Student: Which surface does this minibinder cover on its target, the small ribosomal subunit protein bS6 from Chlorobiales?

The target sequence is MGKTVHELYETTVVIDGNLDDEATQAVIEKVKTLISSLGGEIKNITDNGRKKLAYKIGKLSIGYYVHIEFTAPPTAIAELERQYRLNEQIIRFLTIILDKPLLDIRERVLKYGSAQATAVPEAGRPESQPA

The starting binder is GSEEERLRLFRELFEIVRKRLGLSEDDEELKNTVEIFLARFGPFPEIGISVDEMADLIEEHMKRRQ

Co-folded model of the target and the binder:
Amino acid sequence: MGKTVHELYETTVVIDGNLDDEATQAVIEKVKTLISSLGGEIKNITDNGRKKLAYKIGKLSIGYYVHIEFTAPPTAIAELERQYRLNEQIIRFLTIILDKPLLDIRERVLKYGSAQATAVPEAGRPESQPA
Amino acid sequence: GSEEERLRLFRELFEIVRKRLGLSEDDEELKNTVEIFLARFGPFPEIGISVDEMADLIEEHMKRRQ
């Protein structure tokens, strides 16, 4: 059995928002494969789409935000982020330990989002409905 | 609106944690951390999490990187 201690992490990758959807998905798949190759196991993926950056990176003002929750041995994290640095399409990233305080906050964010969504159609079309 | 509030929170959180940790005004790792915490856990003020509580979480993350 794997006797290495596994921790629960969340890695956020911010992908160049100017990429088309196919290129964006290719980056996401590469990250997923990388996590697995380092002994990780993906538990959840949250695709938050394109957002304006709070501060610019060079001329870039838009990022594509993806959050991946996974378990992995702690020794995998340095190599994971080293590989991120080699990928120029990943413009920002951070990997955090999902400890109890962060998990509690995540639940509160989910409940807030659910309450806000009750008045919004979930059909996946981003616009073109009357208010 | 929402963008303006996010920029204000970014600046506020950045300054709080920067001062607590004695970091430079240009600390790129702190900028990155604050940006991502806001993106992941916003809108934290509306869900009852204070700026100080969020700053505590960011500070703890920055310290663990030591």

Tutor: It covers the face of a beta sheet, a neighbouring loop and a helix toward the C-terminus. The binder's second helix lies across the sheet, its first helix meets the target loop around A54 and Y55, and its third helix and preceding loop meet the target helix around I105. All structures and binding outcomes here are computed, and none has been measured.

Student: Take the start as the parent sequence. Does the variant with L to F at position 7, I to M at 36 and A to G at 39 bind more tightly?

Tutor: No, less tightly, by prediction. F7 still touches target A54 and M36 additionally reaches target V14, but G39 loses the contact with target Y65. Glycine also tends to destabilize helices, which may contribute.

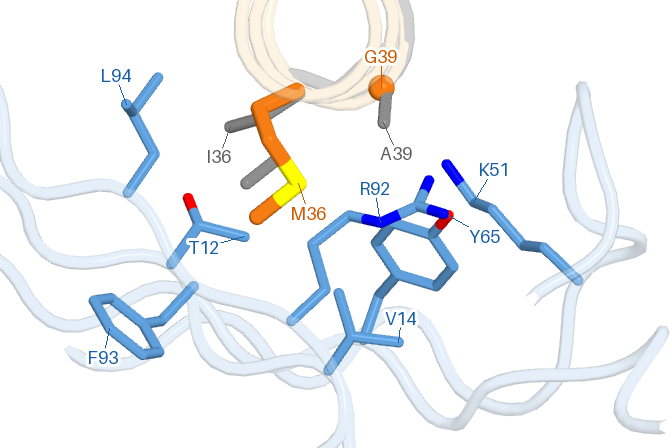
I to M at position 36 and A to G at 39, with old side chains gray, new ones orange and target residues, including V14 and Y65, blue. Only one of the repeated predictions is pictured each time, with dashes for its possible hydrogen bonds; the text follows the consensus of the predictions, so the two can differ.

Student: What happens to binding with G to S at position 42 and R to K at 64?

Tutor: It likely stays put, so the parent stands. Neither residue at 42 holds a target contact, and K64 keeps the positive charge and the salt bridge to target D99.

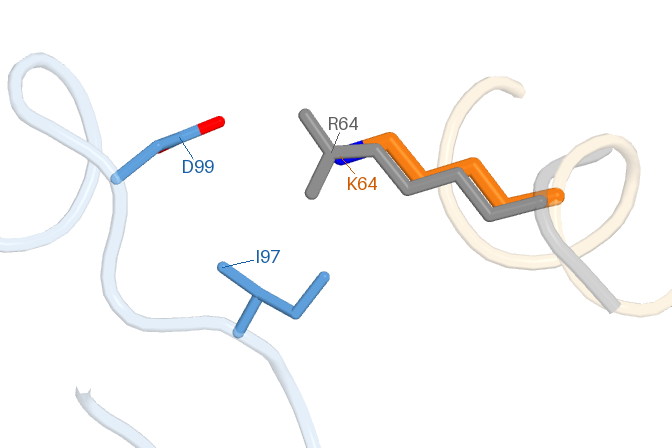
R to K at position 64, with target I97 and D99.

Student: Would K to L at position 31, E to L at 35 and R to H at 40 help or hurt?

Tutor: Hurt, in the prediction. L31 still rests on target Y55, but L35 cannot hydrogen-bond to target Y65 and the A54 backbone, or pair with R92. H40 trades a salt bridge with target E10 for hydrogen bonds to E10 and T12. Losing charged partners plausibly costs binding.

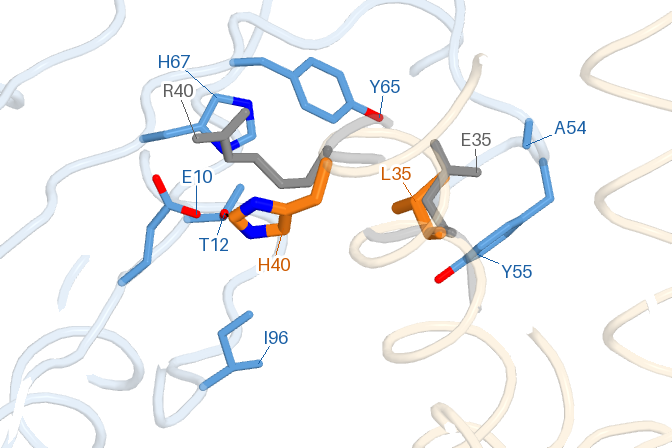
E to L at position 35 and R to H at 40, with target E10, T12, A54 and Y65.

Student: Is the variant with E to D at position 3 and A to V at 39 predicted to bind more strongly?

Tutor: Yes, it appears to, and it becomes the parent sequence. D3 gives up the salt bridge with target K52, while the larger V39 touches target K51 as well as Y65. Fuller packing may be responsible, though the changes are not separated.

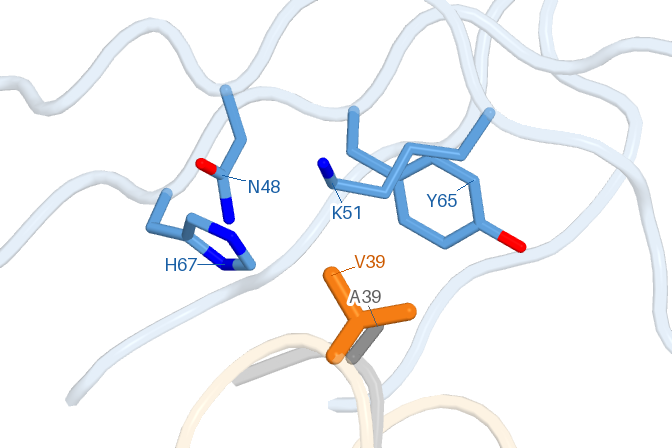
A to V at position 39, with target K51 and Y65.

Student: Do F to W at position 41 and E to R at 60 make binding tighter than in this new parent?

Tutor: No, it is computed to be just as tight, and neither is kept. W41 lies against target L102, I105 and R106 as phenylalanine does, but loses I96. R60 only grazes target D99 and P101.

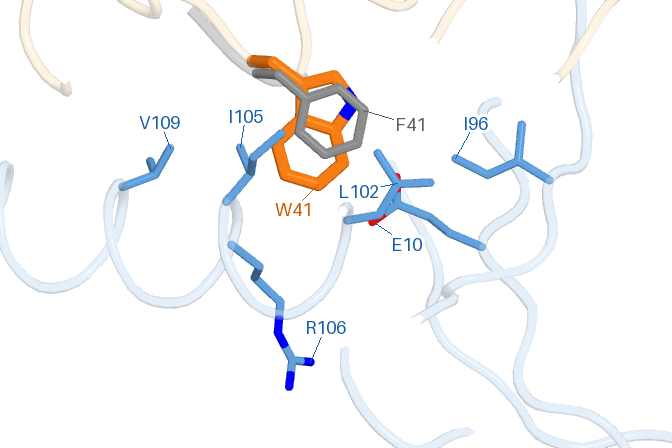
F to W at position 41, with target I96, L102, I105 and R106.

Student: What happens with I to L at position 36 and V to L at 39?

Tutor: Binding likely goes down. L36 keeps target F93 and L94 but loses T12, and L39 keeps target Y65 but loses K51. Both old residues branch close to the backbone, a shape that may fit this sheet better.

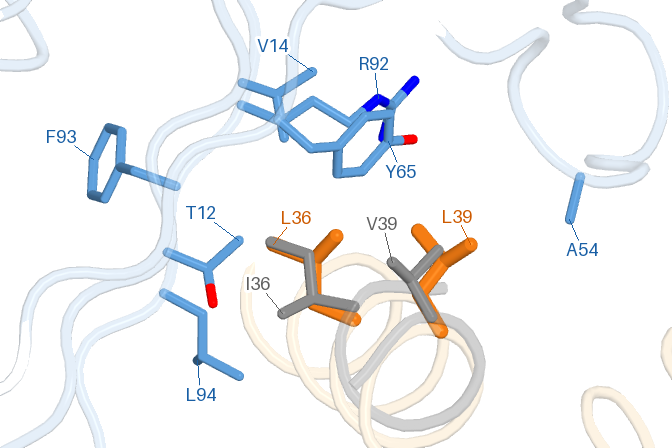
I to L at position 36 and V to L at 39, with target T12, Y65, F93 and L94.

Student: Would E to D at position 35, together with F to W at 41 and E to R at 60, help or hurt?

Tutor: Help, by prediction, and all three enter the parent sequence. The latter two are neutral as a pair, so D35 makes the difference in this setting. It keeps the hydrogen bonds to target Y65 and the A54 backbone, and now nestles against Y55 and Y65, suggesting that the shorter acid fits better. R60 also forms a salt bridge with target D99.

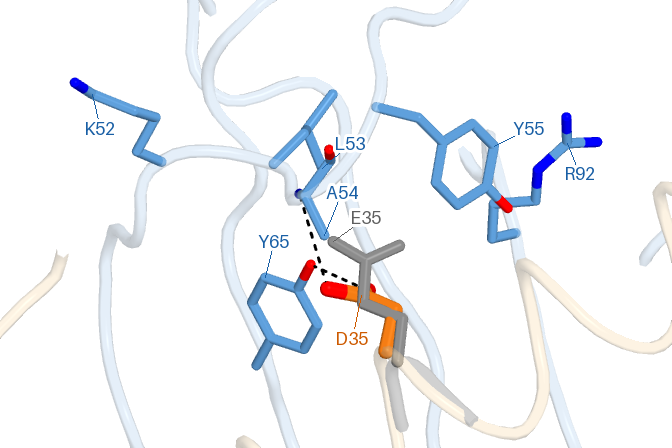
E to D at position 35, with target A54, Y55 and Y65.

Student: Is the variant with R to M at position 40 and E to A at 46 predicted to bind more strongly?

Tutor: No, it appears weaker. M40 still touches target E10 and H67 and adds I96, but lacks arginine's salt bridges to E10 and E69. A46 loses a hydrogen bond to target Y112. Nonpolar contact seems a poor replacement for these interactions.

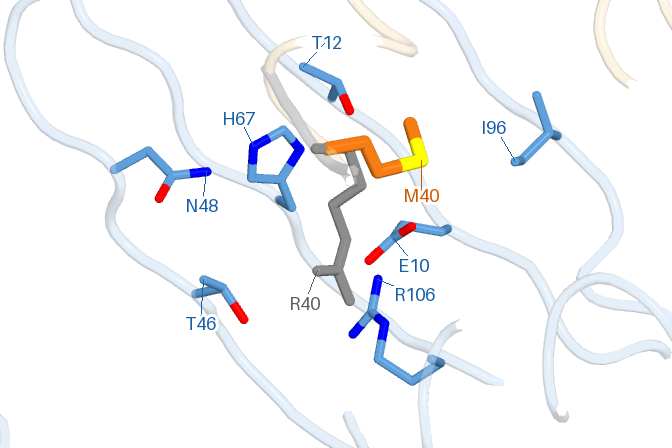
R to M at position 40, with target E10, H67 and I96.

Student: Do F to I at position 10 and N to F at 32 give tighter binding?

Tutor: No, the modelled binding is looser. I10 keeps target A54 and Y55. F32 still touches target R92, but the hydrogen bonds from this position to Y55 and the F93 backbone disappear, which is the more visible cost.

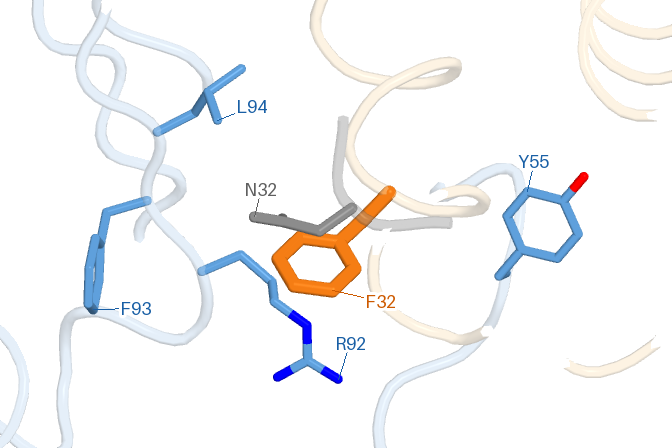
N to F at position 32, with target Y55, R92 and F93.

Student: What happens with V to A at position 39 and W to F at 41?

Tutor: Binding likely drops sharply. A39 makes a backbone hydrogen bond to target N48 but no longer packs against it, and F41 loses target R106. Both side chains shrink, yet these modest contact differences do not fully explain so large a fall.

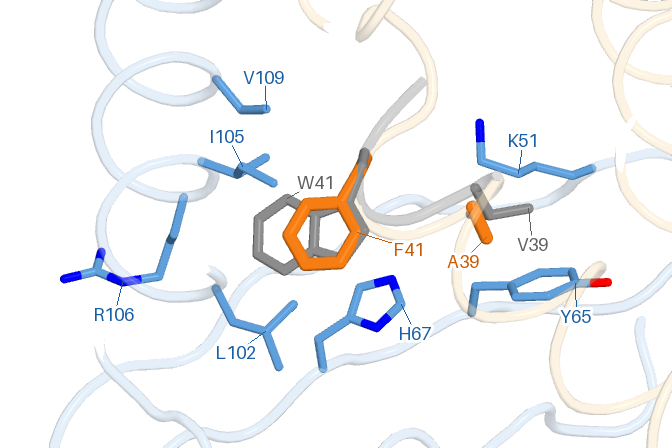
V to A at position 39 and W to F at 41, with target Y65, L102, I105 and R106.

Student: Would R to D at position 6, L to F at 7 and F to L at 10 help or hurt?

Tutor: Hurt badly, the prediction says. D6 loses arginine's hydrogen bond to the target K52 backbone, although F7 adds contact with K52 and L10 keeps target A54 and Y55. Binder N32 and D35 also lose hydrogen bonds to that loop, so its whole grip may be disturbed.

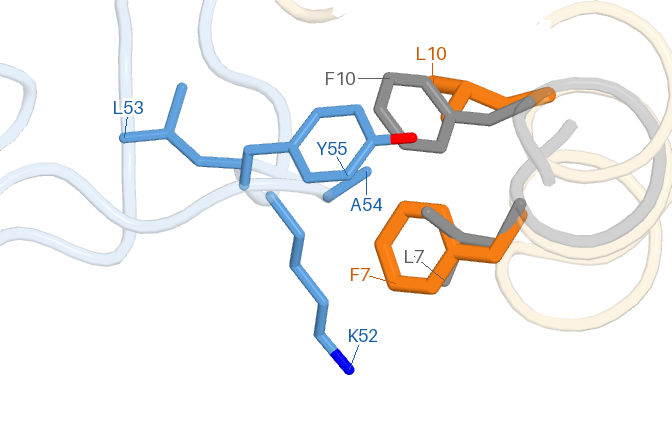
L to F at position 7 and F to L at 10, with target K52, A54 and Y55.

Student: Is binding predicted to be stronger with K to R at position 31, N to S at 32 and R to N at 40?

Tutor: No, it appears weaker. R31 stays on target Y55, and S32 hydrogen-bonds to target Y55 and R92 but no longer to F93. N40 bonds to target T12 and gives up the salt bridges to E10 and E69. Again, a decline accompanies the removal of R40.

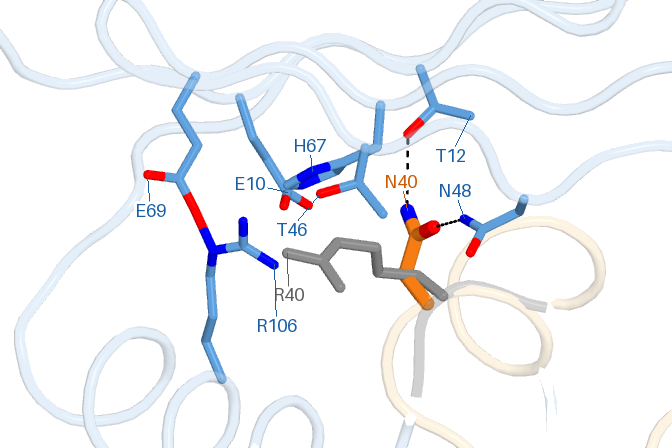
R to N at position 40, with target E10, T12, H67 and E69.

Student: Does the variant with P to V at position 43 and R to H at 64 bind more tightly?

Tutor: Yes, it is predicted to, and it becomes the parent sequence. The changed residues' own contacts do not explain this: position 43 leaves target V109 and Y112, and 64 leaves target D99. Elsewhere, binder W41 gains target I96, G48 bonds to target R108 and E53 meets target I105, so the loop may settle differently without proline.

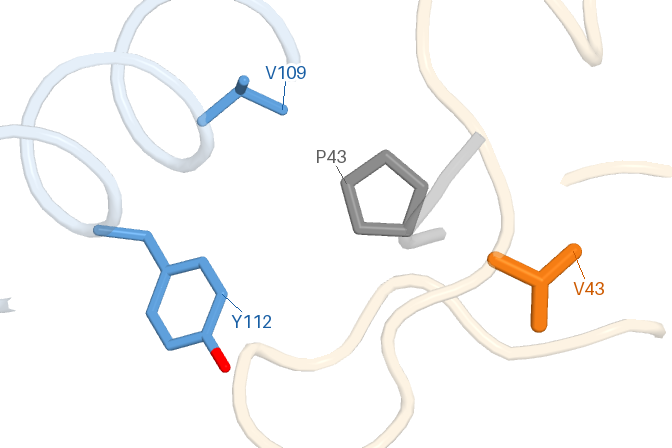
P to V at position 43, with target V109 and Y112.

Student: What happens with S to A at position 24 and K to M at 31?

Tutor: Binding likely stays put, and the parent remains. Position 24 has no lasting target contact either way, and M31 leans on target Y55 as lysine does.

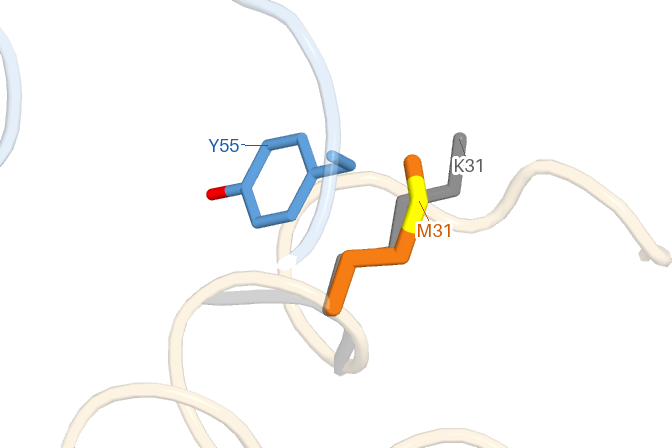
K to M at position 31, with target Y55.

Student: Would F to H at position 37 and H to R at 64 help or hurt?

Tutor: Neither, really, in the prediction, so neither is kept. The more polar H37 loses target I96 and only brushes L94, while R64 restores the salt bridge to target D99. The effects may cancel, or both may be small.

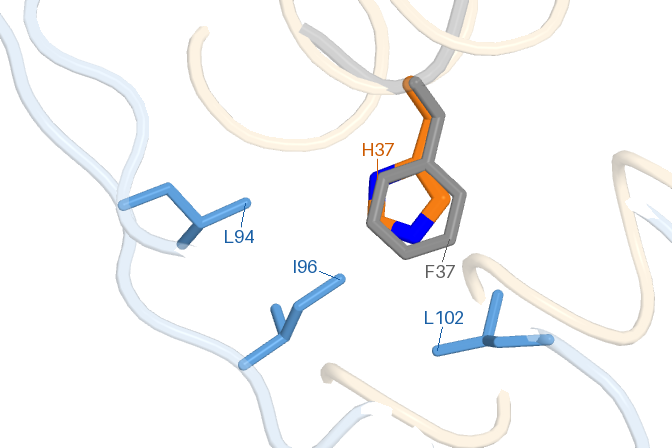
F to H at position 37, with target L94 and I96.

Student: Is binding predicted to be stronger with D to E at position 3, L to Y at 7 and V to F at 39?

Tutor: No, it appears much weaker. E3 regains the salt bridge to target K52, Y7 bonds to the target L53 backbone, and F39 additionally reaches target K51 and H67. However, binder D35 loses its packing against target A54 and Y65, and I36 loses target V14. The bulky rings may displace their neighbours.

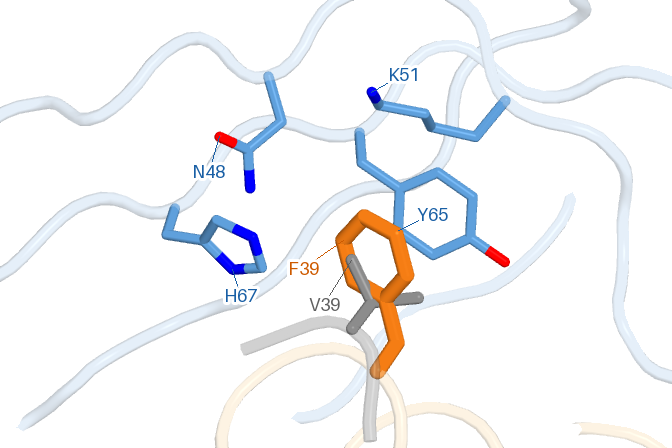
V to F at position 39, with target N48, K51, Y65 and H67.

Student: Do K to M at position 31 and D to E at 52 tighten binding?

Tutor: No, it is expected to be just as tight, leaving the parent unchanged. Binder position 52 stays clear of the target, and M31 again touches target Y55. That contact apparently needs no charge.

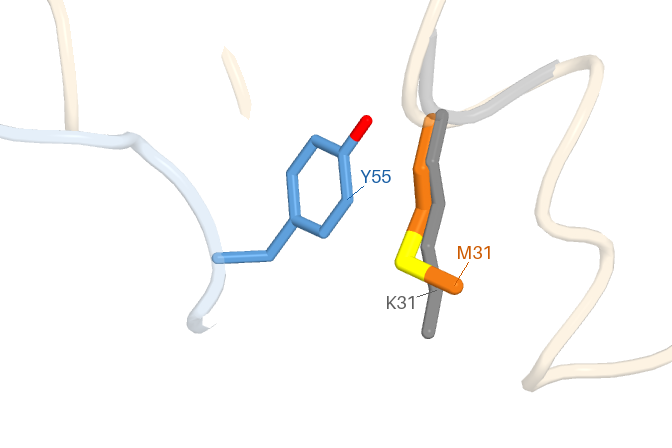
K to M at position 31, with target Y55.

Student: What happens with D to W at position 3, R to N at 60 and H to F at 61?

Tutor: Binding likely goes down. W3 stays against target K52 and F61 makes fuller contact with target L94 and I96, but N60 loses the salt bridge to target D99 and the packing on P101. That loss may outweigh the added nonpolar contact.

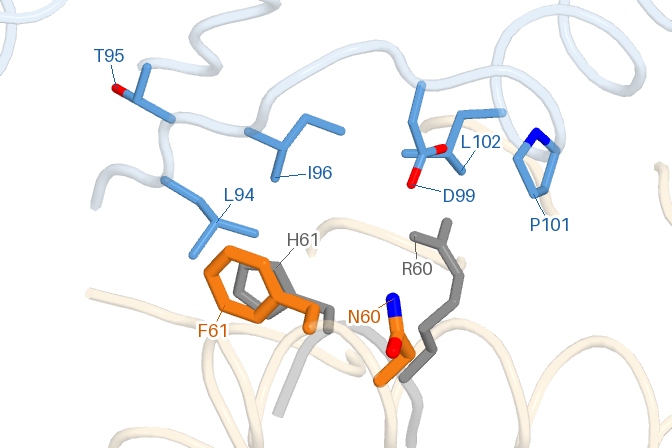
R to N at position 60 and H to F at 61, with target L94, I96, D99 and P101.

Student: Which design comes out best overall?

Tutor: The current parent sequence, predicted to bind far better than the start, with a confidently modelled interface. It carries D3, D35, V39, W41, V43, R60 and H64.

Its sequence is GSDEERLRLFRELFEIVRKRLGLSEDDEELKNTVDIFLVRWGVFPEIGISVDEMADLIERHMKHRQ

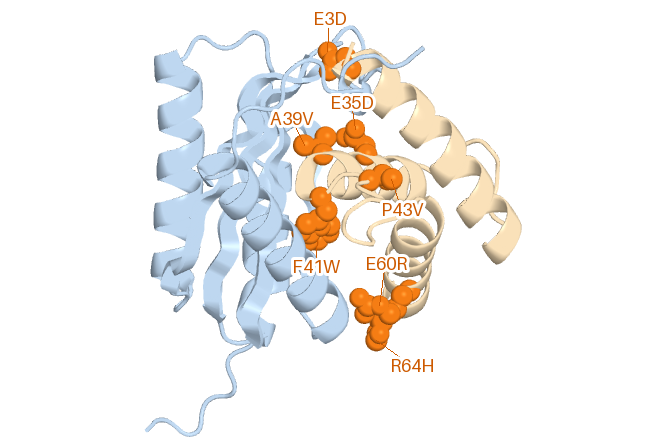
The final complex, with the target pale blue, the binder pale orange and side chains that differ from the start as orange spheres.

Student: So what does this target want from a binder?

Tutor: Most changes come in groups, so single-position preferences are inferences. On the sheet, the predictions favor a short acid at binder position 35 to bond with target Y65, and branched nonpolar I36 and V39 against target T12, V14, L94 and Y65. They also favor polar anchors: N32 for target Y55 and F93, and R40 for target E10 and E69.

At the target loop, they favor keeping binder R6, L7 and F10 against K52, A54 and Y55. Around the target helix, they favor a large aromatic at binder position 41 against L102 and I105, E46 bonding to target Y112, and R60 pairing with target D99. Binder position 31 accepts lysine or methionine, and 64 need not form a salt bridge.

Variants predicted to bind more weakly suggest what to avoid: uncharged replacements for R40, nonpolar residues at 32 or 35, an acid at 6, aromatic rings at 7, and anything much smaller or bulkier than valine at 39.